User: The site on this DUF2442 domain-containing protein from Pseudomonas viridiflava mixes exposed hydrophobic side chains with acids, bases and serines. A binder has to cover the greasy parts while giving partners to the polar groups it takes out of water.

Target: MDSITEQDIAKAEGRMNERLKTGPYAVEAHYDRRVSRIIIVLNSGVELAIPPGSVEGLSDVRPDQLDNIEVSPSGLGLHFPELDADLYVPALLEGVLGSHSWMARQLGTKGGA

Starting 63-residue minibinder: QSEKRFLLDIVVDIIVDQGGGNAFEARRRLRRYVEETGESKSVSEIRADLLELAAALVEERRQ

Computed backbone of the complex, before any changes:
């Protein structure tokens, strides 16, 4: 059964088109060893600074594995070739750094919501 | 390849919109598929395959 329709695709294309007009999307990304942060530069000039240890899939890696970061053509995807790992910029902008269970563990409180 | 990678992020947007769970893992799975099929499939063929994978990923998460 098709759970994804042509209407779903058209809506997604619309959302993408609006993002490409005004953003936000990444234009550059790199690992800054001086502060131990992944730096993502948005089209506005805003920089996100993400600690790798907070990100599911990046929490136990060597700095040299973070040196190469590929920014996708849309500016919404990031890829770390040496880790076979991906990030998605809209999720980062919402403060989502992994699965719901990952985020719950990062909060460290009972009854992770 | 650039067109296929652009399409990839449209499909990730669909997965996220439909509550398909971890966007990072979804993107990784779709990206690997695009890399593995490389130049062997047209953009139209990749589109169909990615949408089928997306449907599976959304279904997997909702269970």

Advisor: All structures and binding effects here are computed, not measured. Mutated positions belong to the three-helix binder, and the residues they touch belong to the target. Each mutant is compared with the parent sequence, which is replaced only when predicted binding improves.

User: In helix 1, S2 grazes target P73 and Q18 hydrogen-bonds to D8. Following S2R and Q18K, how does binding compare?

Advisor: It is predicted to be comparable, so the parent sequence stays. R2 remains peripheral, while K18 touches target I4 and forms a salt bridge with D8, perhaps an even trade for the hydrogen bond.

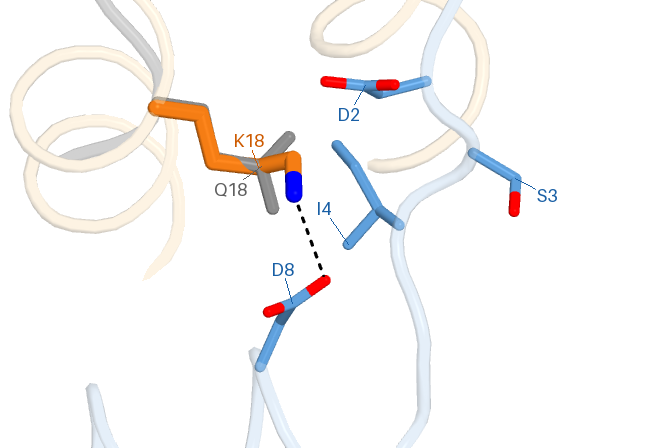
Q18K beside target I4 and D8, with the old side chain gray, the new one orange and target residues blue. Throughout, dashed lines are the polar contacts of just the one model drawn; the discussion ignores those that don't recur across predictions.

User: V16 in helix 1 touches target Y88. In helix 2, F24 fills a hydrophobic patch around L87, and R27 pairs with D86. Do V16L, F24M and R27E make a weaker binder?

Advisor: Yes, far weaker in the prediction. L16 adds target P90 and A91, but M24 covers less of the patch, and E27 puts an acid beside D86. Repulsion plausibly contributes.

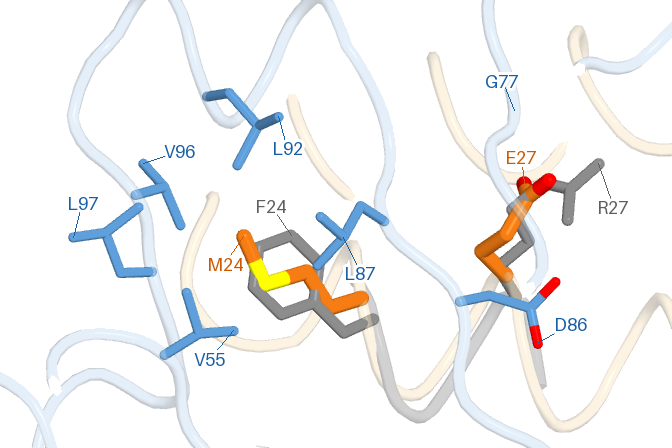
F24M and R27E with target V55, D86 and L87.

User: D9 in helix 1 hydrogen-bonds to target S72 and S74, R27 and R28 pair with D86 and D84, and A55 in helix 3 touches I4. Keep or cut D9N, R27L, R28F and A55R?

Advisor: Cut; predicted binding worsens. N9 shifts to target M16 and Y88, L27 merely touches D86, and F28 has no lasting contact. R55 bonds to the I4 backbone, apparently too little compensation for the lost polar pairs.

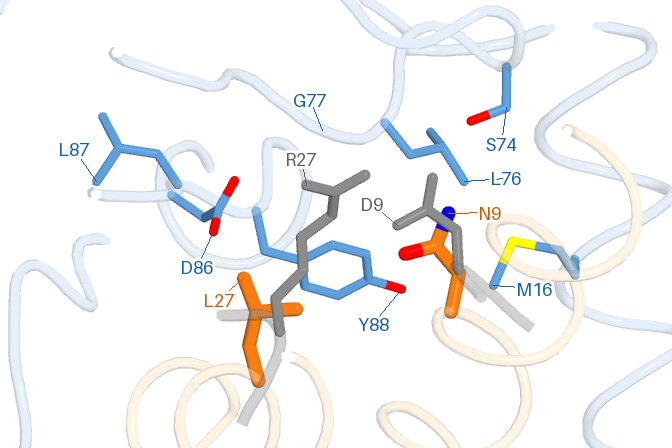
D9N and R27L with target M16, S74 and D86.

User: F6 in helix 1 lies against target M16, L20, P73 and S74. Is a mutant with F6M, plus D9Q at the serines and F24A at the hydrophobic patch, going to bind worse?

Advisor: Yes, much worse, as modelled. M6 keeps only target M16 and L20, Q9 loses the serine bonds, and A24 reaches only L87. Any of these losses could matter.

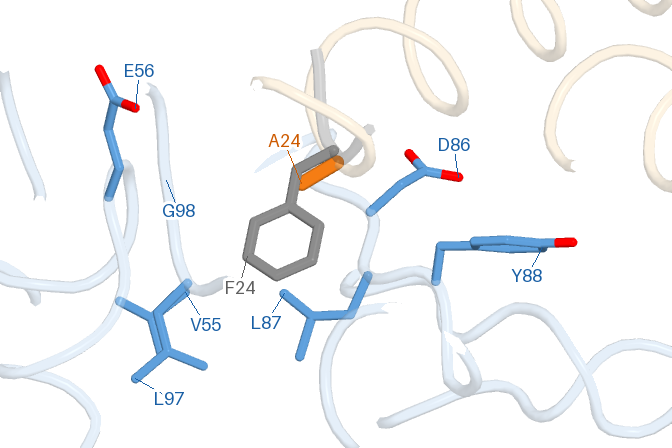
F24A with target V55, L87 and Y88.

User: I10 in helix 1 touches target A12, E13 and M16, F24 fills its patch, and A54 in helix 3 grazes I4. Would binding be better or worse after I10R, F24K and A54I?

Advisor: Far worse, and in a different predicted pose. R10 pairs with target D86, I54 also touches it, and K24 disengages. Charges at two hydrophobic contacts probably disfavor the original arrangement.

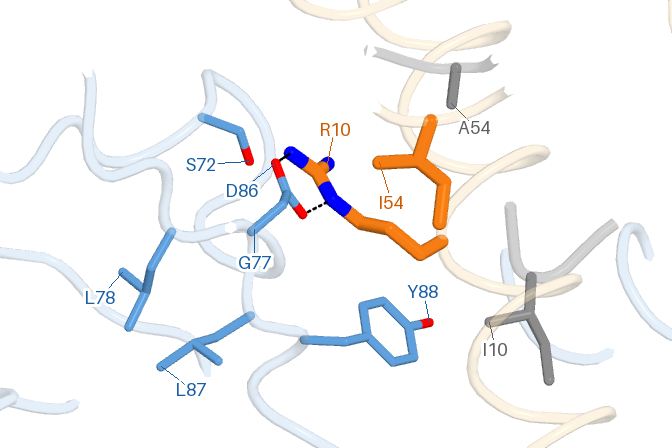
I10R and A54I near target D86 and Y88, with the old binder laid onto the new pose.

User: D17 in helix 1 pairs with target R15, while loop residue G21 has no steady partner. Is the effect of D17Q and G21D, together with F6M and F24A again, positive, negative or null?

Advisor: Positive for predicted affinity, and this becomes the parent sequence. D21 touches target S99 and hydrogen-bonds to the H100 backbone, possibly anchoring the loop. Q17 still touches R15, M6 meets L20, P73 and S74, and A24 meets L87. Both phenylalanines are dispensable in this combination, which casts suspicion on D9Q earlier.

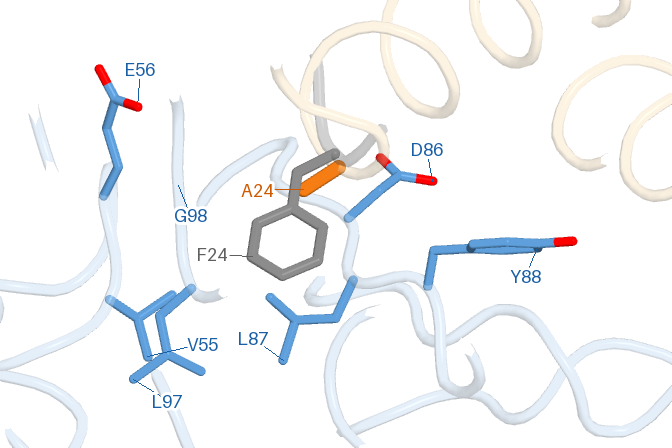
F24A with target D86, L87 and Y88.

User: Along the target's first helix, I10 touches A12, E13 and M16, I14 touches I4, I9 and A12, and helix 3's L51 touches I4 and I9. How does binding compare after I10A, I14V and L51R?

Advisor: It is predicted to be better, so all three carry forward. A10 keeps its partners, V14 trades target A12 for D8, and R51 hydrogen-bonds to the I4 backbone. Binder R47 also gains a salt bridge with E13. Smaller side chains may let the helices settle together.

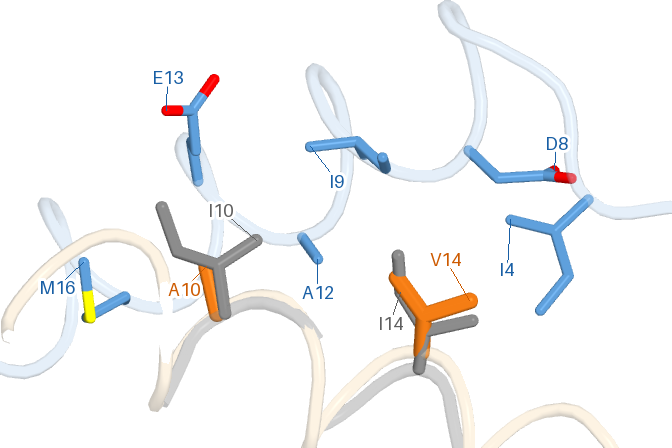
I14V and I10A with target I4, I9, A12 and M16.

User: V12 in helix 1 and A23 in helix 2 touch target Y88, and D13 pairs with R15. Do V12F, D13W and A23M weaken binding?

Advisor: Yes, greatly, with no reliable pose predicted. New contacts are therefore unknown, though crowding near target Y88 and losing the salt bridge are plausible causes.

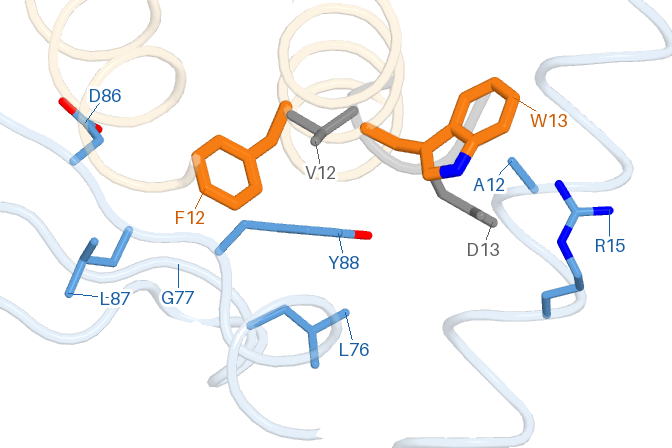
D13W and V12F near target R15 and Y88, with the mutant laid onto the earlier pose.

User: D13 also touches target A12, and loop residue N22 touches S99. What is the call on D13Q and N22Y?

Advisor: Cut; predicted binding falls sharply, and the placement is uncertain. The acid facing target R15 is again gone, but the bulky tyrosine could also be responsible.

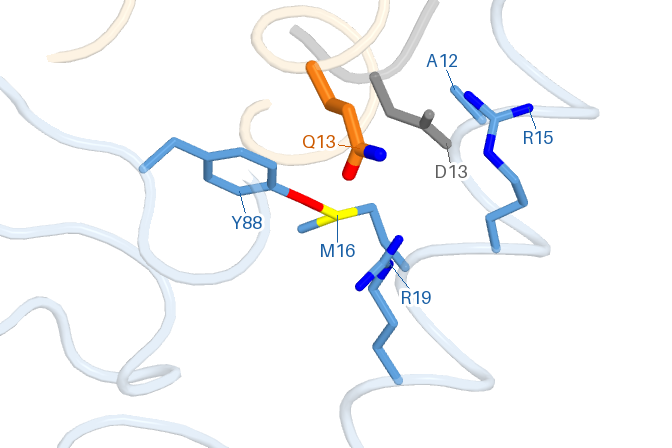
D13Q with target A12, R15 and R19.

User: R27, R31 and R32 form salt bridges across target D84 and D86, R31 also bonds to H79, and A55 touches I4. Is the R27Q, R31N, R32N, A55W mutant going to bind worse?

Advisor: Yes, far worse by prediction, with no dependable pose. Removing so much positive charge opposite the acidic strand is a likely cause, though tryptophan may contribute.

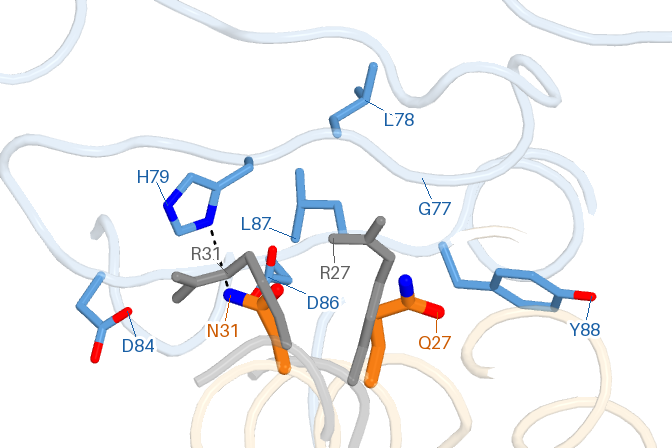
R31N and R27Q with target H79, D84 and D86.

User: D9 bonds to target S72 and S74, A24 touches L87, and R27 pairs with D86. Better or worse after D9Q, A24Y and R27N?

Advisor: Much worse, as computed. Q9 keeps only the target S74 bond, Y24 moves to G57 and A85, and N27 touches D86 without a charge. The diminished polar pairing probably hurts.

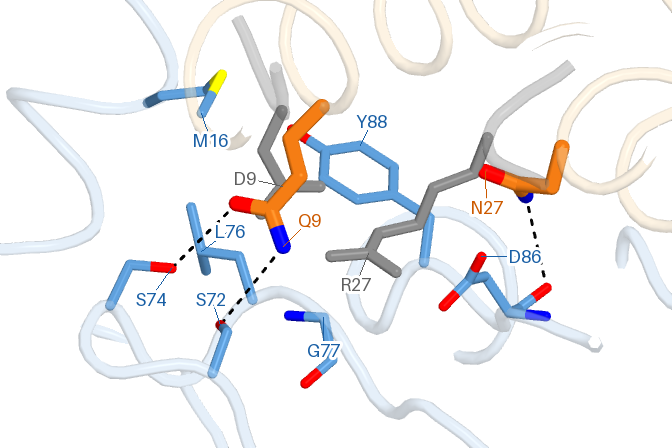
D9Q and R27N with target S72, S74 and D86.

User: V14 sits against target I4, D8 and I9, and A54 brushes I4. What effect do V14F and A54M have on affinity?

Advisor: A strongly negative one is predicted. M54 reaches target I4 and I9, but F14 loses I9 and binder A55 loses I4. The added bulk may wedge the helices apart.

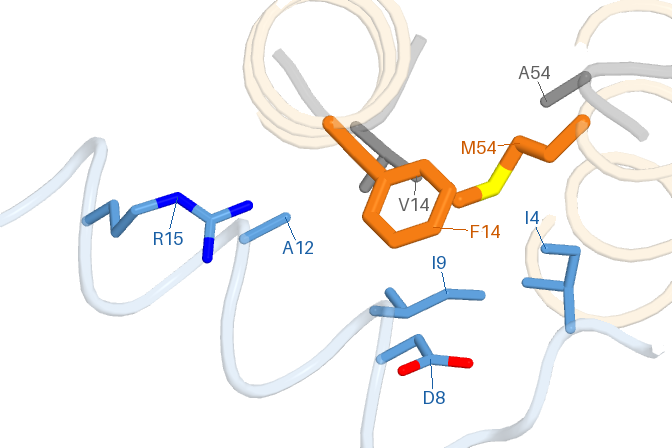
V14F and A54M with target I4, D8 and I9.

User: Q17 rests on target R15, and R27 contacts G77 and D86. Following Q17W and R27N, how does the binder compare?

Advisor: It is expected to bind far worse. W17 hardly reaches target R15, and N27 touches D86 without a salt bridge. These losses seem to outweigh a new hydrogen bond from binder D13 to Y88.

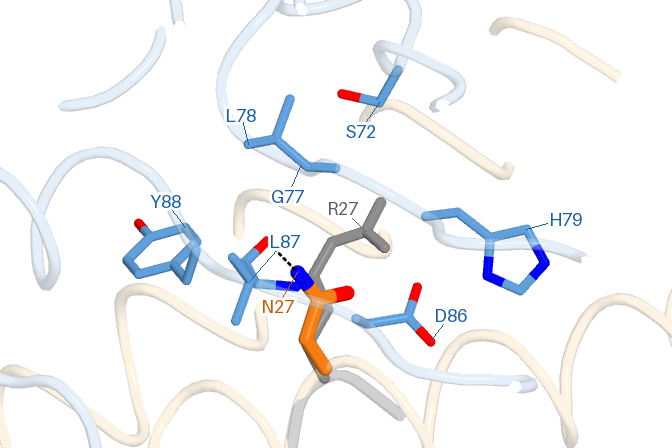
R27N with target G77 and D86.

User: D21 holds target S99 and H100, R28 touches D84 and D86, and helix 3's R47 pairs with E6 and E13. Do D21H, R28Y and R47Y make a weaker binder?

Advisor: Yes, much weaker in the prediction, with no trustworthy pose. Separate polar contacts change together, so the cause cannot be narrowed down.

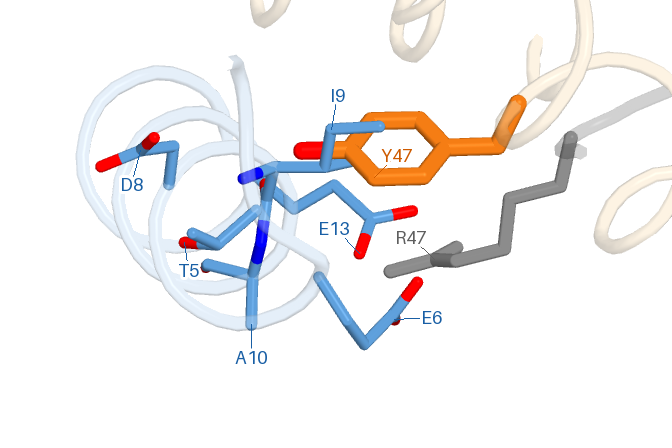
R47Y near target E6 and E13, with the mutant laid onto the earlier pose.

User: Q17 touches target R15, Q18 skims S3, I4 and D8, R27 pairs with D86, and loop residue S40 has no steady partner. Keep or cut Q17N, Q18K, R27A and S40R?

Advisor: Cut; modelled binding worsens. K18 pairs with target D8, but N17 and A27 scarcely reach their partners, and R40 finds none. The new salt bridge apparently cannot offset the losses.

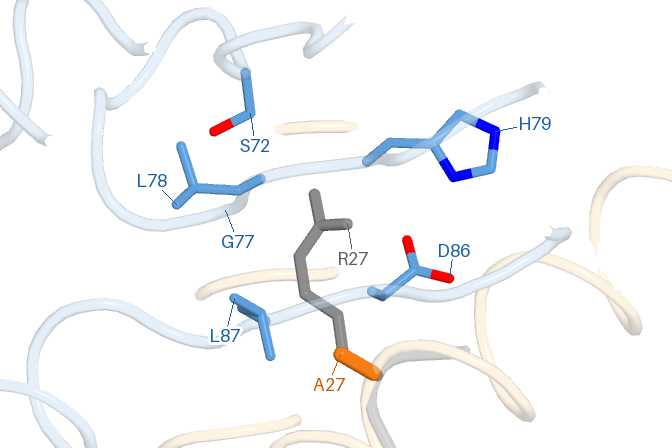
R27A with target G77 and D86.

User: R28 lies against target D84 and D86, and A55 against I4. Will R28Y with A55Y bind worse?

Advisor: Yes, far worse, as predicted. Y28 hydrogen-bonds to target D84 and Y55 touches S3 and I4, so the contacts do not readily explain so large a drop.

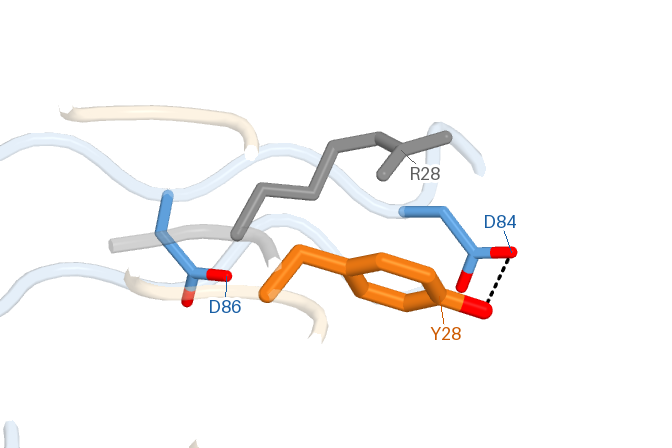
R28Y with target D84 and D86.

User: N22 touches target S99, R27 pairs with D86, helix 2's E35 grazes H79, and R47 pairs with E6 and E13. Better or worse after N22D, R27M, E35T and R47V?

Advisor: Far worse is the prediction, and no clear pose emerges. Losing two arginines that face target acids is a reasonable explanation.

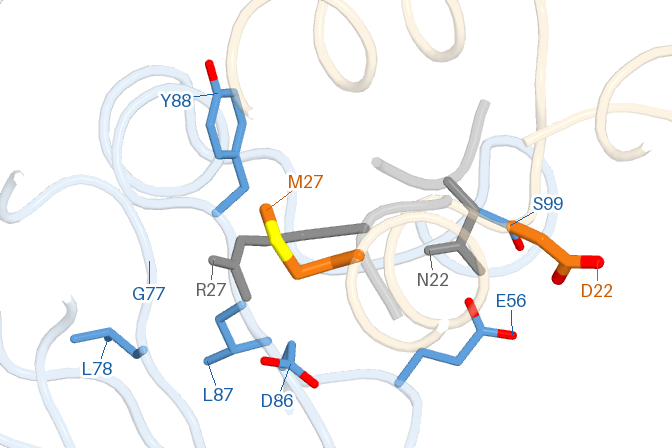
R27M and N22D with target E56, D86 and S99.

User: Neither G20 in the loop nor R61 in helix 3 steadily touches the target. Is the effect of G20V and R61A positive, negative or null?

Advisor: Positive for computed affinity, so both are kept. Neither new residue makes a lasting target contact, leaving the gain unexplained, although the binder's own shape might be affected.

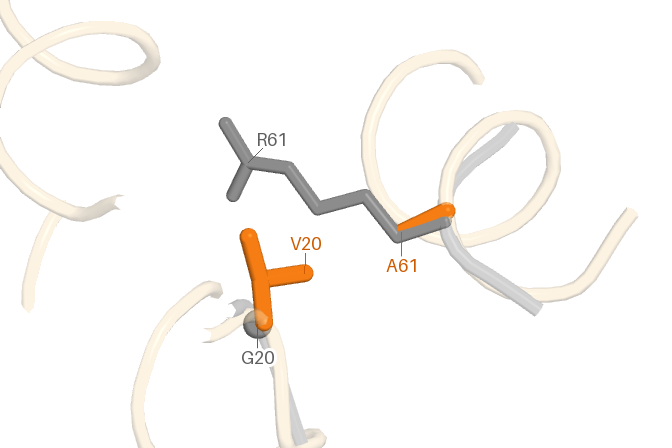
G20V and R61A, with no target residue close enough to draw.

User: Which design comes out best, and what does this target want?

Advisor: That last mutant, which is predicted to bind far better than the start and has a confidently modelled interface: QSEKRMLLDAVVDVIVQQGVDNAAEARRRLRRYVEETGESKSVSEIRADLRELAAALVEEARQ

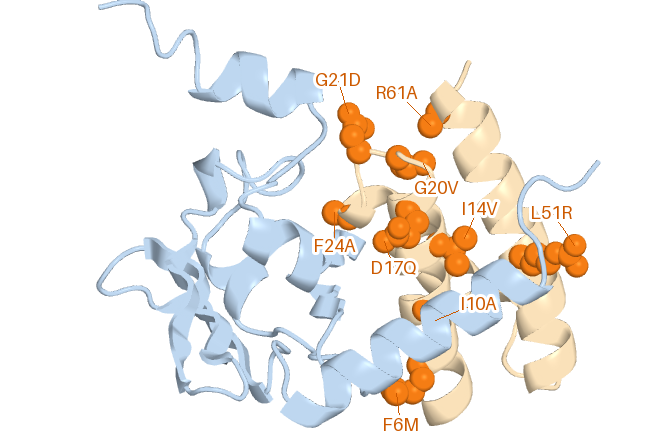
The final complex, with the target pale blue, the binder pale orange and side chains that differ from the start as orange spheres.

The predictions favor matched polar groups around compact hydrophobic contacts, although mutations come in groups, so individual roles are inferred. Binder arginines at 27, 28, 31 and 32 face target D84 and D86, and R47 pairs with E6 and E13. Binder D9 bonds to target S72 and S74, and D13 pairs with R15. Binder D21 and R51 bond to the target backbone at H100 and I4.

Between these anchors, the predictions favor small side chains: binder A10, V14 and A55 along the target's first helix, and V12, V16, A23 and A24 around target L87 and Y88. They disfavor combinations that remove the acids at binder positions 9 or 13, replace the arginines facing target acids, or put aromatic bulk at 12, 14 or 55.